# Designing a small binder for isopropylmalate dehydratase

A tyrosine sits on a target helix among proline, isoleucine and methionine, forming a greasy patch near polar loops. The target is the small subunit of 3-isopropylmalate dehydratase from Bacillota, and the binder is a 92-residue miniprotein. Every structure and binding outcome here is a computed prediction, not an experimental measurement.

Target sequence: MNSKASVIFKDNIDTDILIPKNFLKTTKRTGFEDALFFPWRYDEDGKVIEDFELNKEENRENTILIVGENFGCGSSREHAAWALQDYGIRVVIAGSYSPIFYMNWINNLNLPIILNREDRMKLIEEARKGVEVVVNLADQSITCGDLTFNFEIEEAFKEKLLKGEDSIEEILTYIDDIEEYERTHKR

Starting binder: GRRRRRERLLRKLRLYFDEEFADRAAEYFEEVYDDDDDDDEAIDQLVGKAQIIEFMLENGVEVKRFENFIRKFGFSDEEIELVEEFVEALRR

Modelled complex:
């Protein structure tokens, strides 16, 4: 995976920040992208806070988020993982996670990377220059410019994510083929 | 006290797990956990730890790997030392 990284280098980003309780009243699985980080993305009048990392235009398509320690803490809700995923985040790089968020992130076929603070600070320095971050799950490596880091993941979880990645890529290929067929046969 | 905490923990565990797993998990955390704090946040953390153990079992993580994995998620040294016994008890 290649992406620029969004950086919110704060510890204890909890589930009330990731998805406020008022968004938990729906039974829908999707549509949570506007809920993600709601207290930090919008002011009291509902206006976008343009200086917030995820509100910046250059970061809109980033699939990698770098954060502090204890990410996803507080009351556990799978909706926090859904909000991140619906927004487009697929990889989180943190110092540590709450157990429930870690589980929910993997169960939704997303990659939780644990990287110590020193390495995260080096990575952040390069990422803030707009250097792309390359995450290779098979090799368990992160590269950014001349920097290379390795991360640990349980083999069972790695296999789960690799199988899920293959399935998603196969579906996207079919969608592209359908769109090409429709374009060539529509008049 | 401790009895009140065990009853609250067990009640919460039974919301997420079948009776056998919930009973074993309540015993596991009571046996190794010496904190008498029974606020909702402390109990929710224990439920989260139980969910991680079930998650590892569901994904086929080898029992010998449990200690290495849970060490990363704030399990105590006693919880880490006894996790294999807990998992083996579930197999009966």

Each trial makes substitutions in the binder and is compared with the incumbent, the best design so far.

## Trial 1: p.Asp44Glu, p.Gln51Ala, p.Phe55Leu, p.Phe73Ile

What follows from lengthening an acid and shrinking three other side chains?

Prediction: A large loss, with no reliable docking. In helix 3, Gln51 and Phe55 had covered target Met103, while Phe73 in helix 4 met target Pro99 and Tyr102. Smaller replacements may leave this nonpolar patch uncovered.

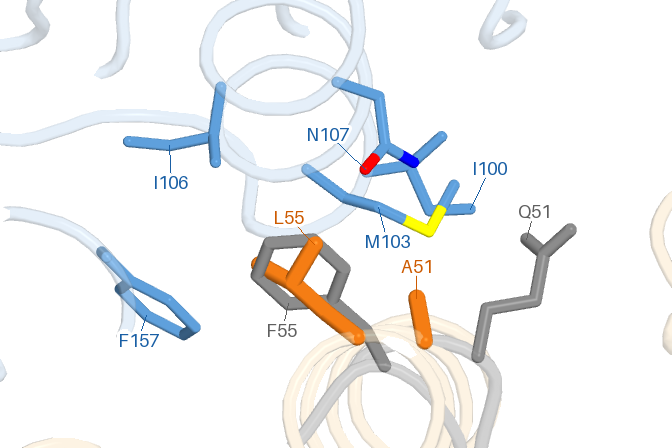
p.Phe55Leu and p.Gln51Ala near target Ile100, Met103 and Phe157, with old side chains gray, new ones orange and target residues blue. Here and below, any dashes link polar atoms that lie close in one sampled model; the discussion ignores those that don't recur across predictions.

## Trial 2: p.Glu41Asp, p.Phe55Lys, p.Phe69Glu, p.Phe73Thr

Can polar residues replace three phenylalanines?

Prediction: Binding is far less likely, by the model, which cannot place the binder with confidence. The rings had packed against target residues including Tyr102 and Phe157, where burying charges would probably be costly.

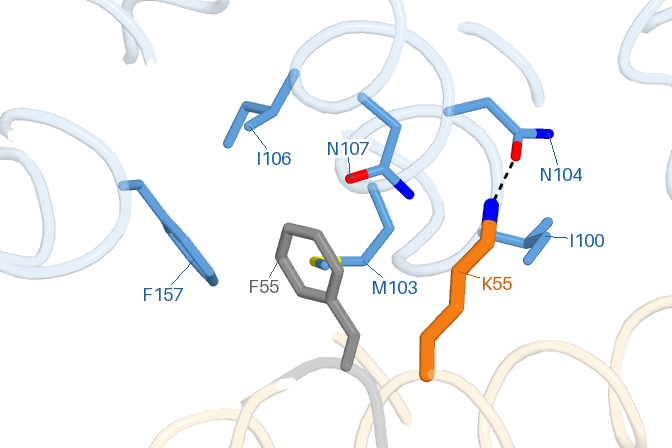
p.Phe55Lys near target Met103, Ile106 and Phe157.

## Trial 3: p.Asp37Glu, p.Ile52Met

What about a longer acid and an unbranched hydrophobic chain?

Prediction: The modelled interaction gets stronger, and both substitutions stay. Met52 in helix 3 keeps isoleucine's contacts with target Pro99 and Met103 and adds Tyr102, perhaps through its flexible reach. Loop residue 37 makes no steady contact either way. The binder shifts, giving up some packing while its Glu41 and Asp44 gain hydrogen bonds to the backbone of target Gly74 and Ser76.

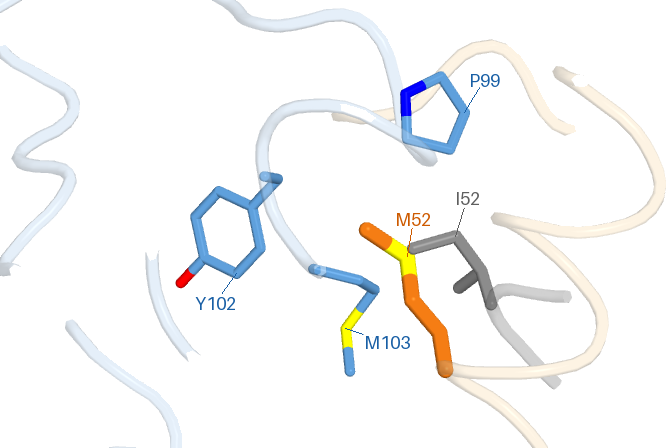
p.Ile52Met with target Pro99, Tyr102 and Met103.

## Trial 4: p.Glu41Ala, p.Phe66Ile, p.Phe73Met, p.Glu85Lys

How does the binder take changes across three helices?

Prediction: A large gain makes this the incumbent. Met73 keeps target Tyr102 and trades Pro99 for Tyr97. Ala41 still packs against target Gly74, without the hydrogen bond, and binder Arg65 regains a salt bridge to target Glu154. Positions 66 and 85 stay off the interface. No single substitution can take the credit.

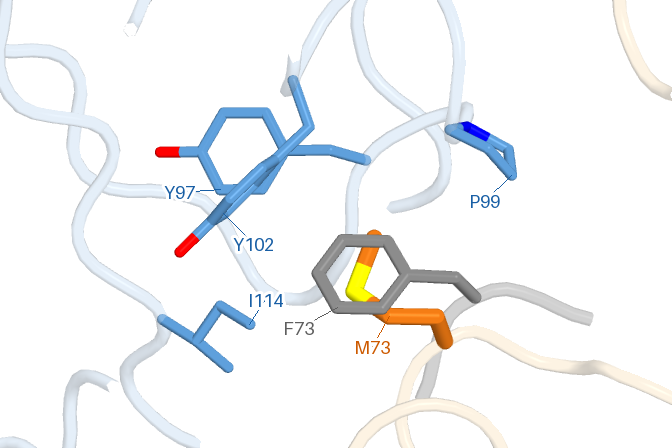
p.Phe73Met with target Tyr97, Pro99 and Tyr102.

## Trial 5: p.Lys49Phe

Does a ring suit this helix 3 position?

Prediction: The effect is strongly negative, leaving no dependable pose. Lys49 had rested against target Pro99. Its slender chain can pack while keeping its charge in water, whereas a rigid ring may not fit.

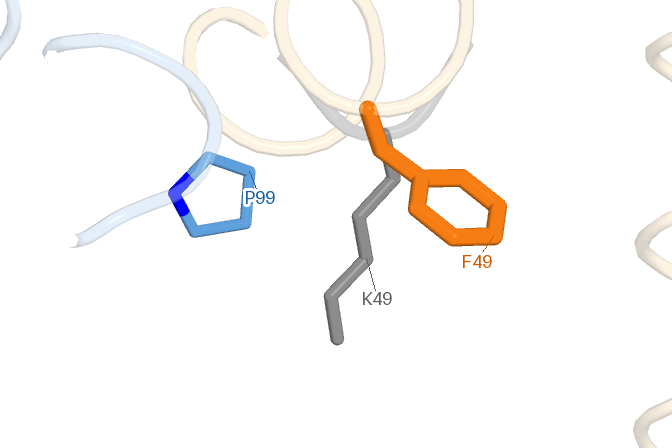
p.Lys49Phe overlaid on the incumbent's pose beside target Pro99.

## Trial 6: p.Gln45Gly, p.Gln51Phe, p.Phe69Pro, p.Met73Trp

What happens when glycine, proline and two aromatics enter the helices?

Prediction: The modelled interaction gets much weaker, and its geometry is uncertain. Gln45 had hydrogen-bonded to the backbone of target Gly74, and Phe69 had packed against target Tyr102, Glu154 and Phe157. Glycine and proline remove those side chains and may also destabilize their helices.

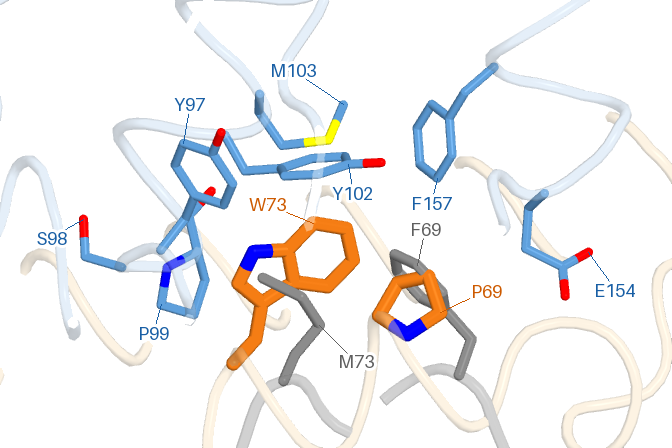
p.Met73Trp and p.Phe69Pro overlaid on the incumbent's pose near target Tyr97, Tyr102 and Phe157.

## Trial 7: p.Gly48Ala, p.Lys49Tyr, p.Lys72Ala, p.Phe75Gly

Can two positions grow while two shrink?

Prediction: A heavy loss, without a convincing complex. Gly48 had grazed target Pro99, Ile100 and Met103, so added bulk may crowd them. Position 49 again receives a ring, and binder Lys72 can no longer pair with target Glu152.

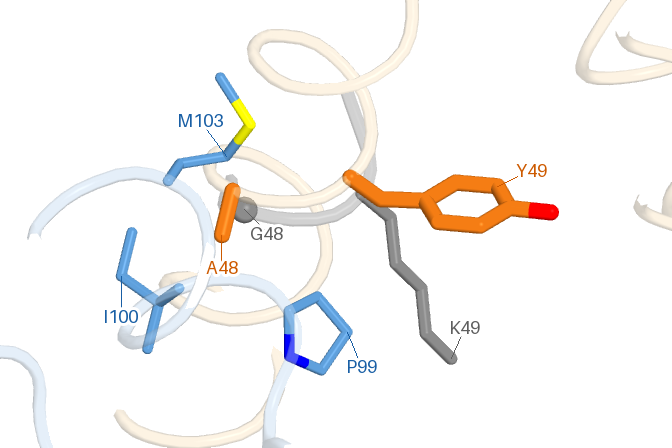
p.Gly48Ala and p.Lys49Tyr overlaid on the incumbent's pose near target Pro99, Ile100 and Met103.

## Trial 8: p.Gln51Glu, p.Phe55Met, p.Asn59Met, p.Phe69Ala

How do two methionines, an acid and an alanine fare?

Prediction: This variant is much less likely to bind, by the model, and finds no trustworthy placement. Both binder rings that met target Phe157 are gone, and position 51, formerly against target Met103, is now charged. Either could contribute.

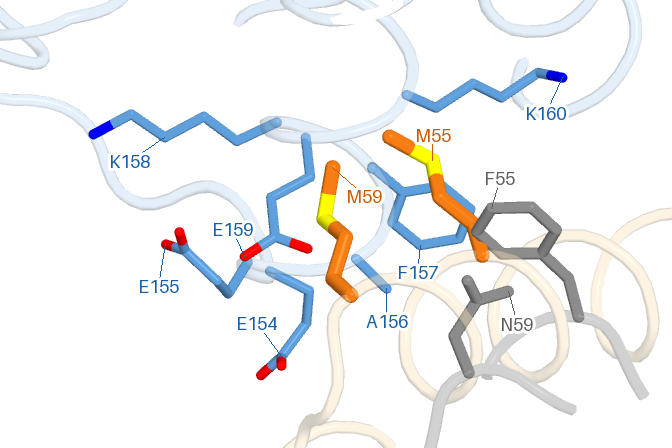
p.Phe55Met and p.Asn59Met overlaid on the incumbent's pose near target Ala156, Phe157 and Lys160.

## Trial 9: p.Gly48Asn, p.Met52Leu, p.Phe69Tyr, p.Met73Leu

What do three conservative swaps and a new amide do?

Prediction: The effect is sharply negative, and docking is unresolved. Positions 52, 69 and 73 had all touched target Tyr102. Branched leucines and an added hydroxyl may upset that fit, or Asn48 may need more room than glycine did.

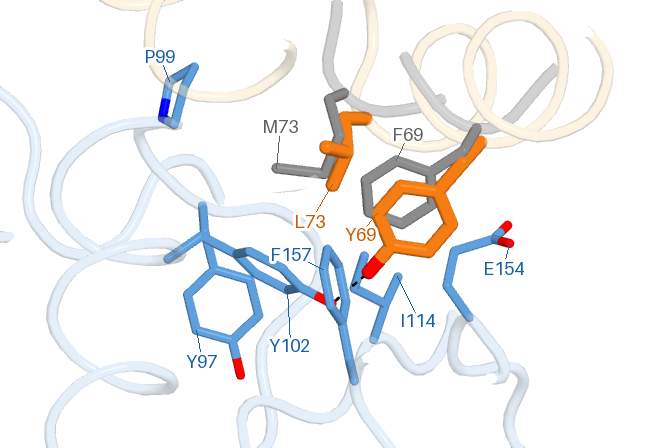
p.Phe69Tyr and p.Met73Leu near target Tyr97, Tyr102 and Phe157.

## Trial 10: p.Met52Val

Is valine interchangeable with methionine here?

Prediction: The modelled interaction gets weaker. Val52 keeps target Met103 but loses Pro99 and Tyr102, although binder Phe75 now packs against that proline. With the earlier isoleucine, this suggests that position 52 benefits from reach.

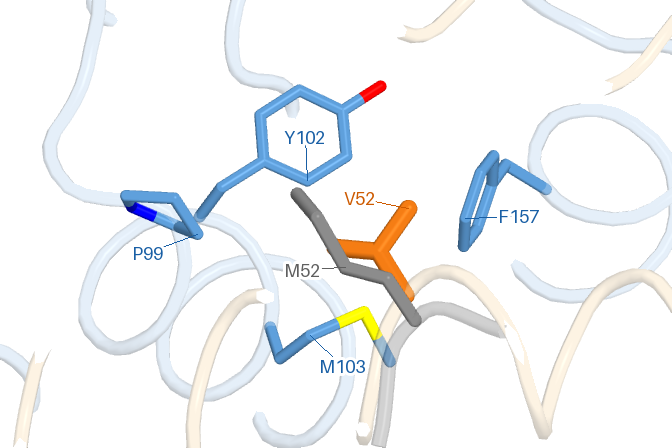
p.Met52Val with target Pro99, Tyr102 and Met103.

## Trial 11: p.Val61Ala

What comes of trimming the loop between helices 3 and 4?

Prediction: The effect is positive, and Ala61 joins the incumbent. Valine had only brushed target Glu154 and Ala156, and alanine makes no steady contact. Binder Met56 also loses target Phe157, and binder Phe69 loses target Tyr102, so the contacts do not explain the gain.

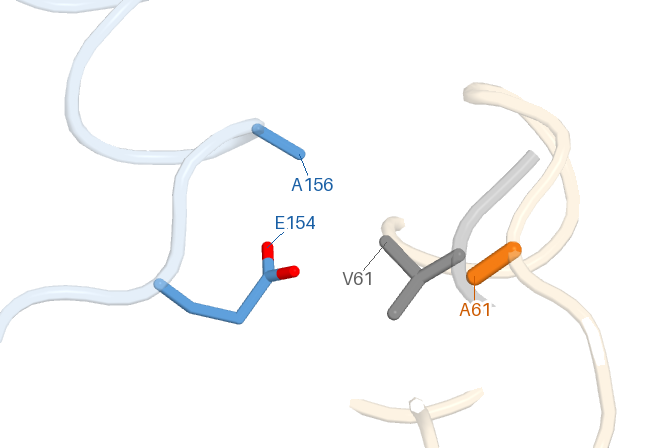
p.Val61Ala near target Glu154 and Ala156.

## Trial 12: p.Tyr16Trp, p.Asp44Thr, p.Gln45Asp, p.Asn59Asp

How does redistributing acids and enlarging a helix 1 ring play out?

Prediction: A large loss. Thr44 and Asp45 still pack against the target but forfeit hydrogen bonds to its Ser76 and Gly74 backbone. Asp59 sits near target Glu159, where like charges probably repel. Trp16 loses tyrosine's light touch on target Ser76.

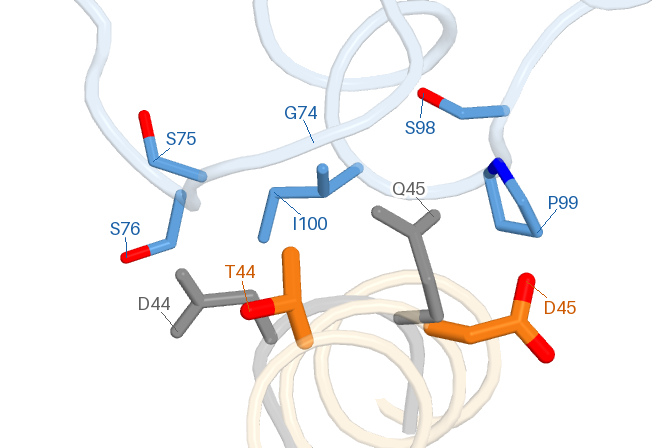
p.Asp44Thr and p.Gln45Asp near target Gly74, Ser76, Pro99 and Ile100.

## Trial 13: p.Asp44Tyr, p.Gln51Ile, p.Arg65Tyr, p.Met73Tyr

What do three tyrosines and an isoleucine bring?

Prediction: The modelled interaction weakens greatly, with no credible arrangement. Asp44 had hydrogen-bonded to target Ser76, and Arg65 had paired with target Glu154. Tyrosine supplies neither charge, and its bulk may crowd the interface.

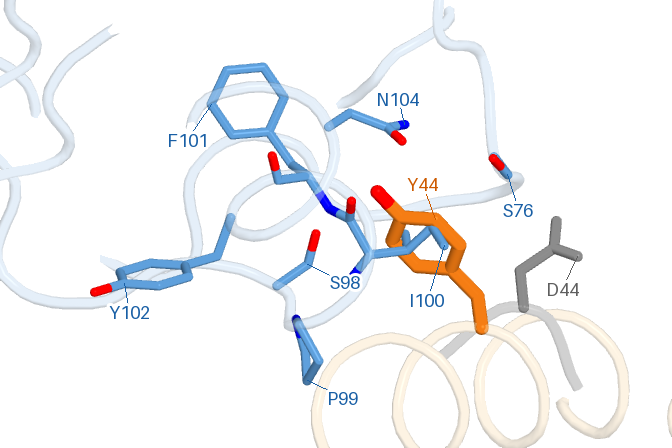
p.Asp44Tyr overlaid on the incumbent's pose near target Ser76, Pro99 and Ile100.

## Trial 14: p.Asp23Asn, p.Gly74Arg

What if helix 2 loses a charge and a loop gains one?

Prediction: The effect is strongly negative. Neither binder position holds a steady target contact before or after, so the contacts offer no explanation.

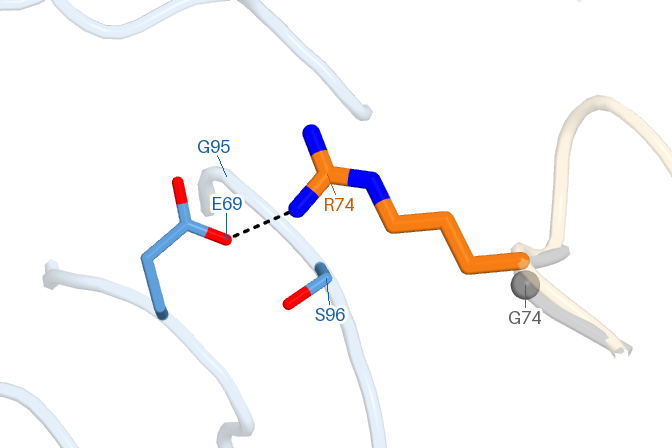
The binder's p.Gly74Arg with target Glu69, Gly95 and Ser96.

## Trial 15: p.Lys72Gln

How does a neutral amide compare with lysine in helix 4?

Prediction: Essentially no change, so the incumbent stays. The salt bridge to target Glu152 gives way to glancing contacts with Glu152 and Ile114. Competition from water may make that ion pair worth little.

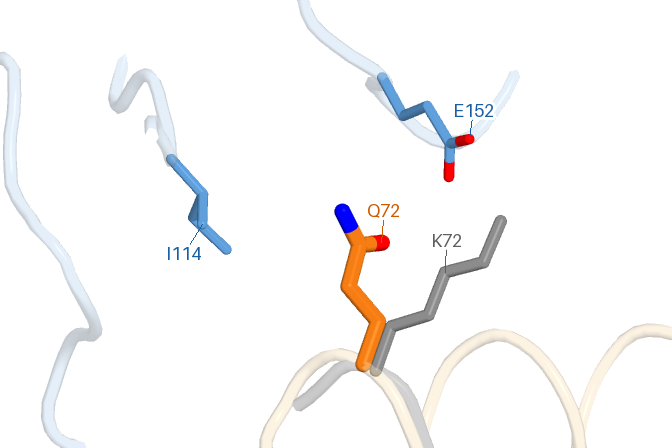
p.Lys72Gln with target Ile114 and Glu152.

## Trial 16: p.Asn59Ala

What does shortening this helix 3 residue do?

Prediction: The effect is neutral, and Asn59 is retained. Packing against target Ala156 dwindles to a light touch, suggesting that this contact contributes little.

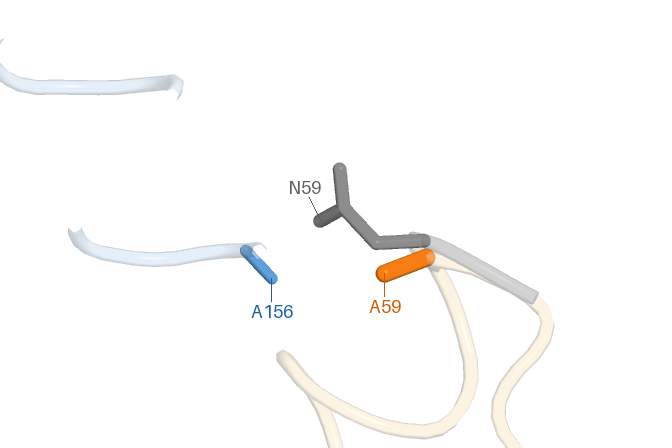
p.Asn59Ala beside target Ala156.

## Trial 17: p.Asp40Tyr, p.Phe55His

How do two polar rings behave in helix 3?

Prediction: Binding is about as likely as before, by the model, and neither is kept. His55 retains target Phe157 and trades Ala156 and Lys160 for Met103, so a flat ring may suffice. Binder Met52 gains target Phe157, and binder Asn59 hydrogen-bonds to target Glu159. Tyr40 loses aspartate's faint contact with target Ser75.

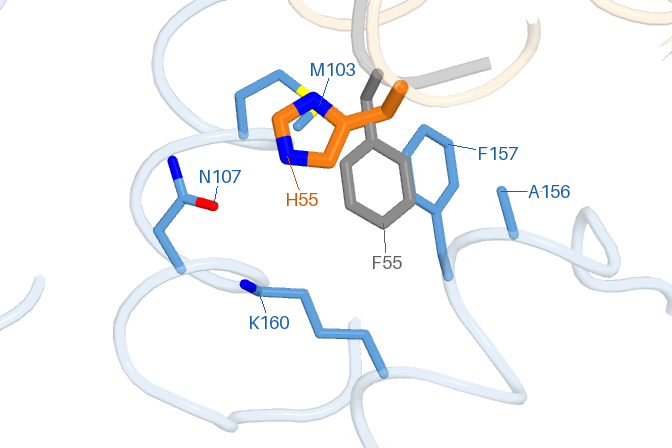
p.Phe55His with target Met103, Ala156, Phe157 and Lys160.

## Trial 18: p.Gly74Arg

What does this loop substitution do alone?

Prediction: A large loss, even without p.Asp23Asn. Arg74 makes no steady contact, yet helix 3 loses packing against target Ser75, Met103 and Ala156 while gaining some against Pro99 and Phe157. Glycine may allow a turn after helix 4 that arginine strains.

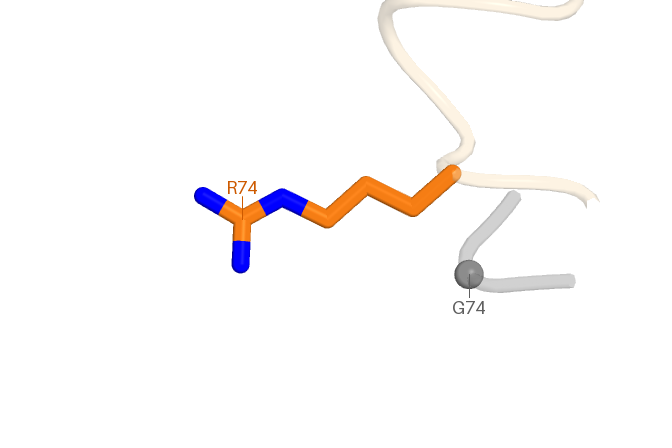
The binder's p.Gly74Arg, with the incumbent overlaid on the new pose and no target residue near enough to draw.

## What the predictions favor

The best design comes from trial 11 and carries p.Asp37Glu, p.Glu41Ala, p.Ile52Met, p.Val61Ala, p.Phe66Ile, p.Phe73Met and p.Glu85Lys. Its interface is modelled with confidence, and it is predicted to bind far better than the start.

Final binder: GRRRRRERLLRKLRLYFDEEFADRAAEYFEEVYDDDEDDDAAIDQLVGKAQMIEFMLENGAEVKRIENFIRKMGFSDEEIELVEKFVEALRR

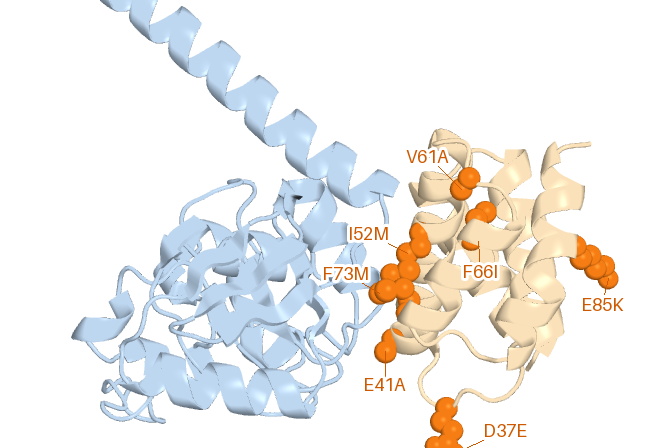
The final complex, with the target pale blue, the binder pale orange and substituted side chains as orange spheres.

The predictions favor flexible hydrophobic chains around target Tyr102: binder Met52 also covers Pro99 and Met103, and binder Met73 reaches Ile114. Target Phe157 is met by binder rings at 55 and 69, with histidine tolerated at 55. At the edges, binder Asp44 and Gln45 hydrogen-bond to the target's loop backbone, and Arg65 pairs with target Glu154. Apart from Met52, these preferences rest on contacts and combined substitutions.

Single substitutions favor a small residue at binder position 61 and show latitude at 59 and 72. They argue against phenylalanine at 49, valine at 52 and arginine in place of the binder's Gly74. With less certainty, the predictions also discourage bulk at 48, charges on the nonpolar patch, an acid near target Glu159, and proline or new glycines in the contacting helices.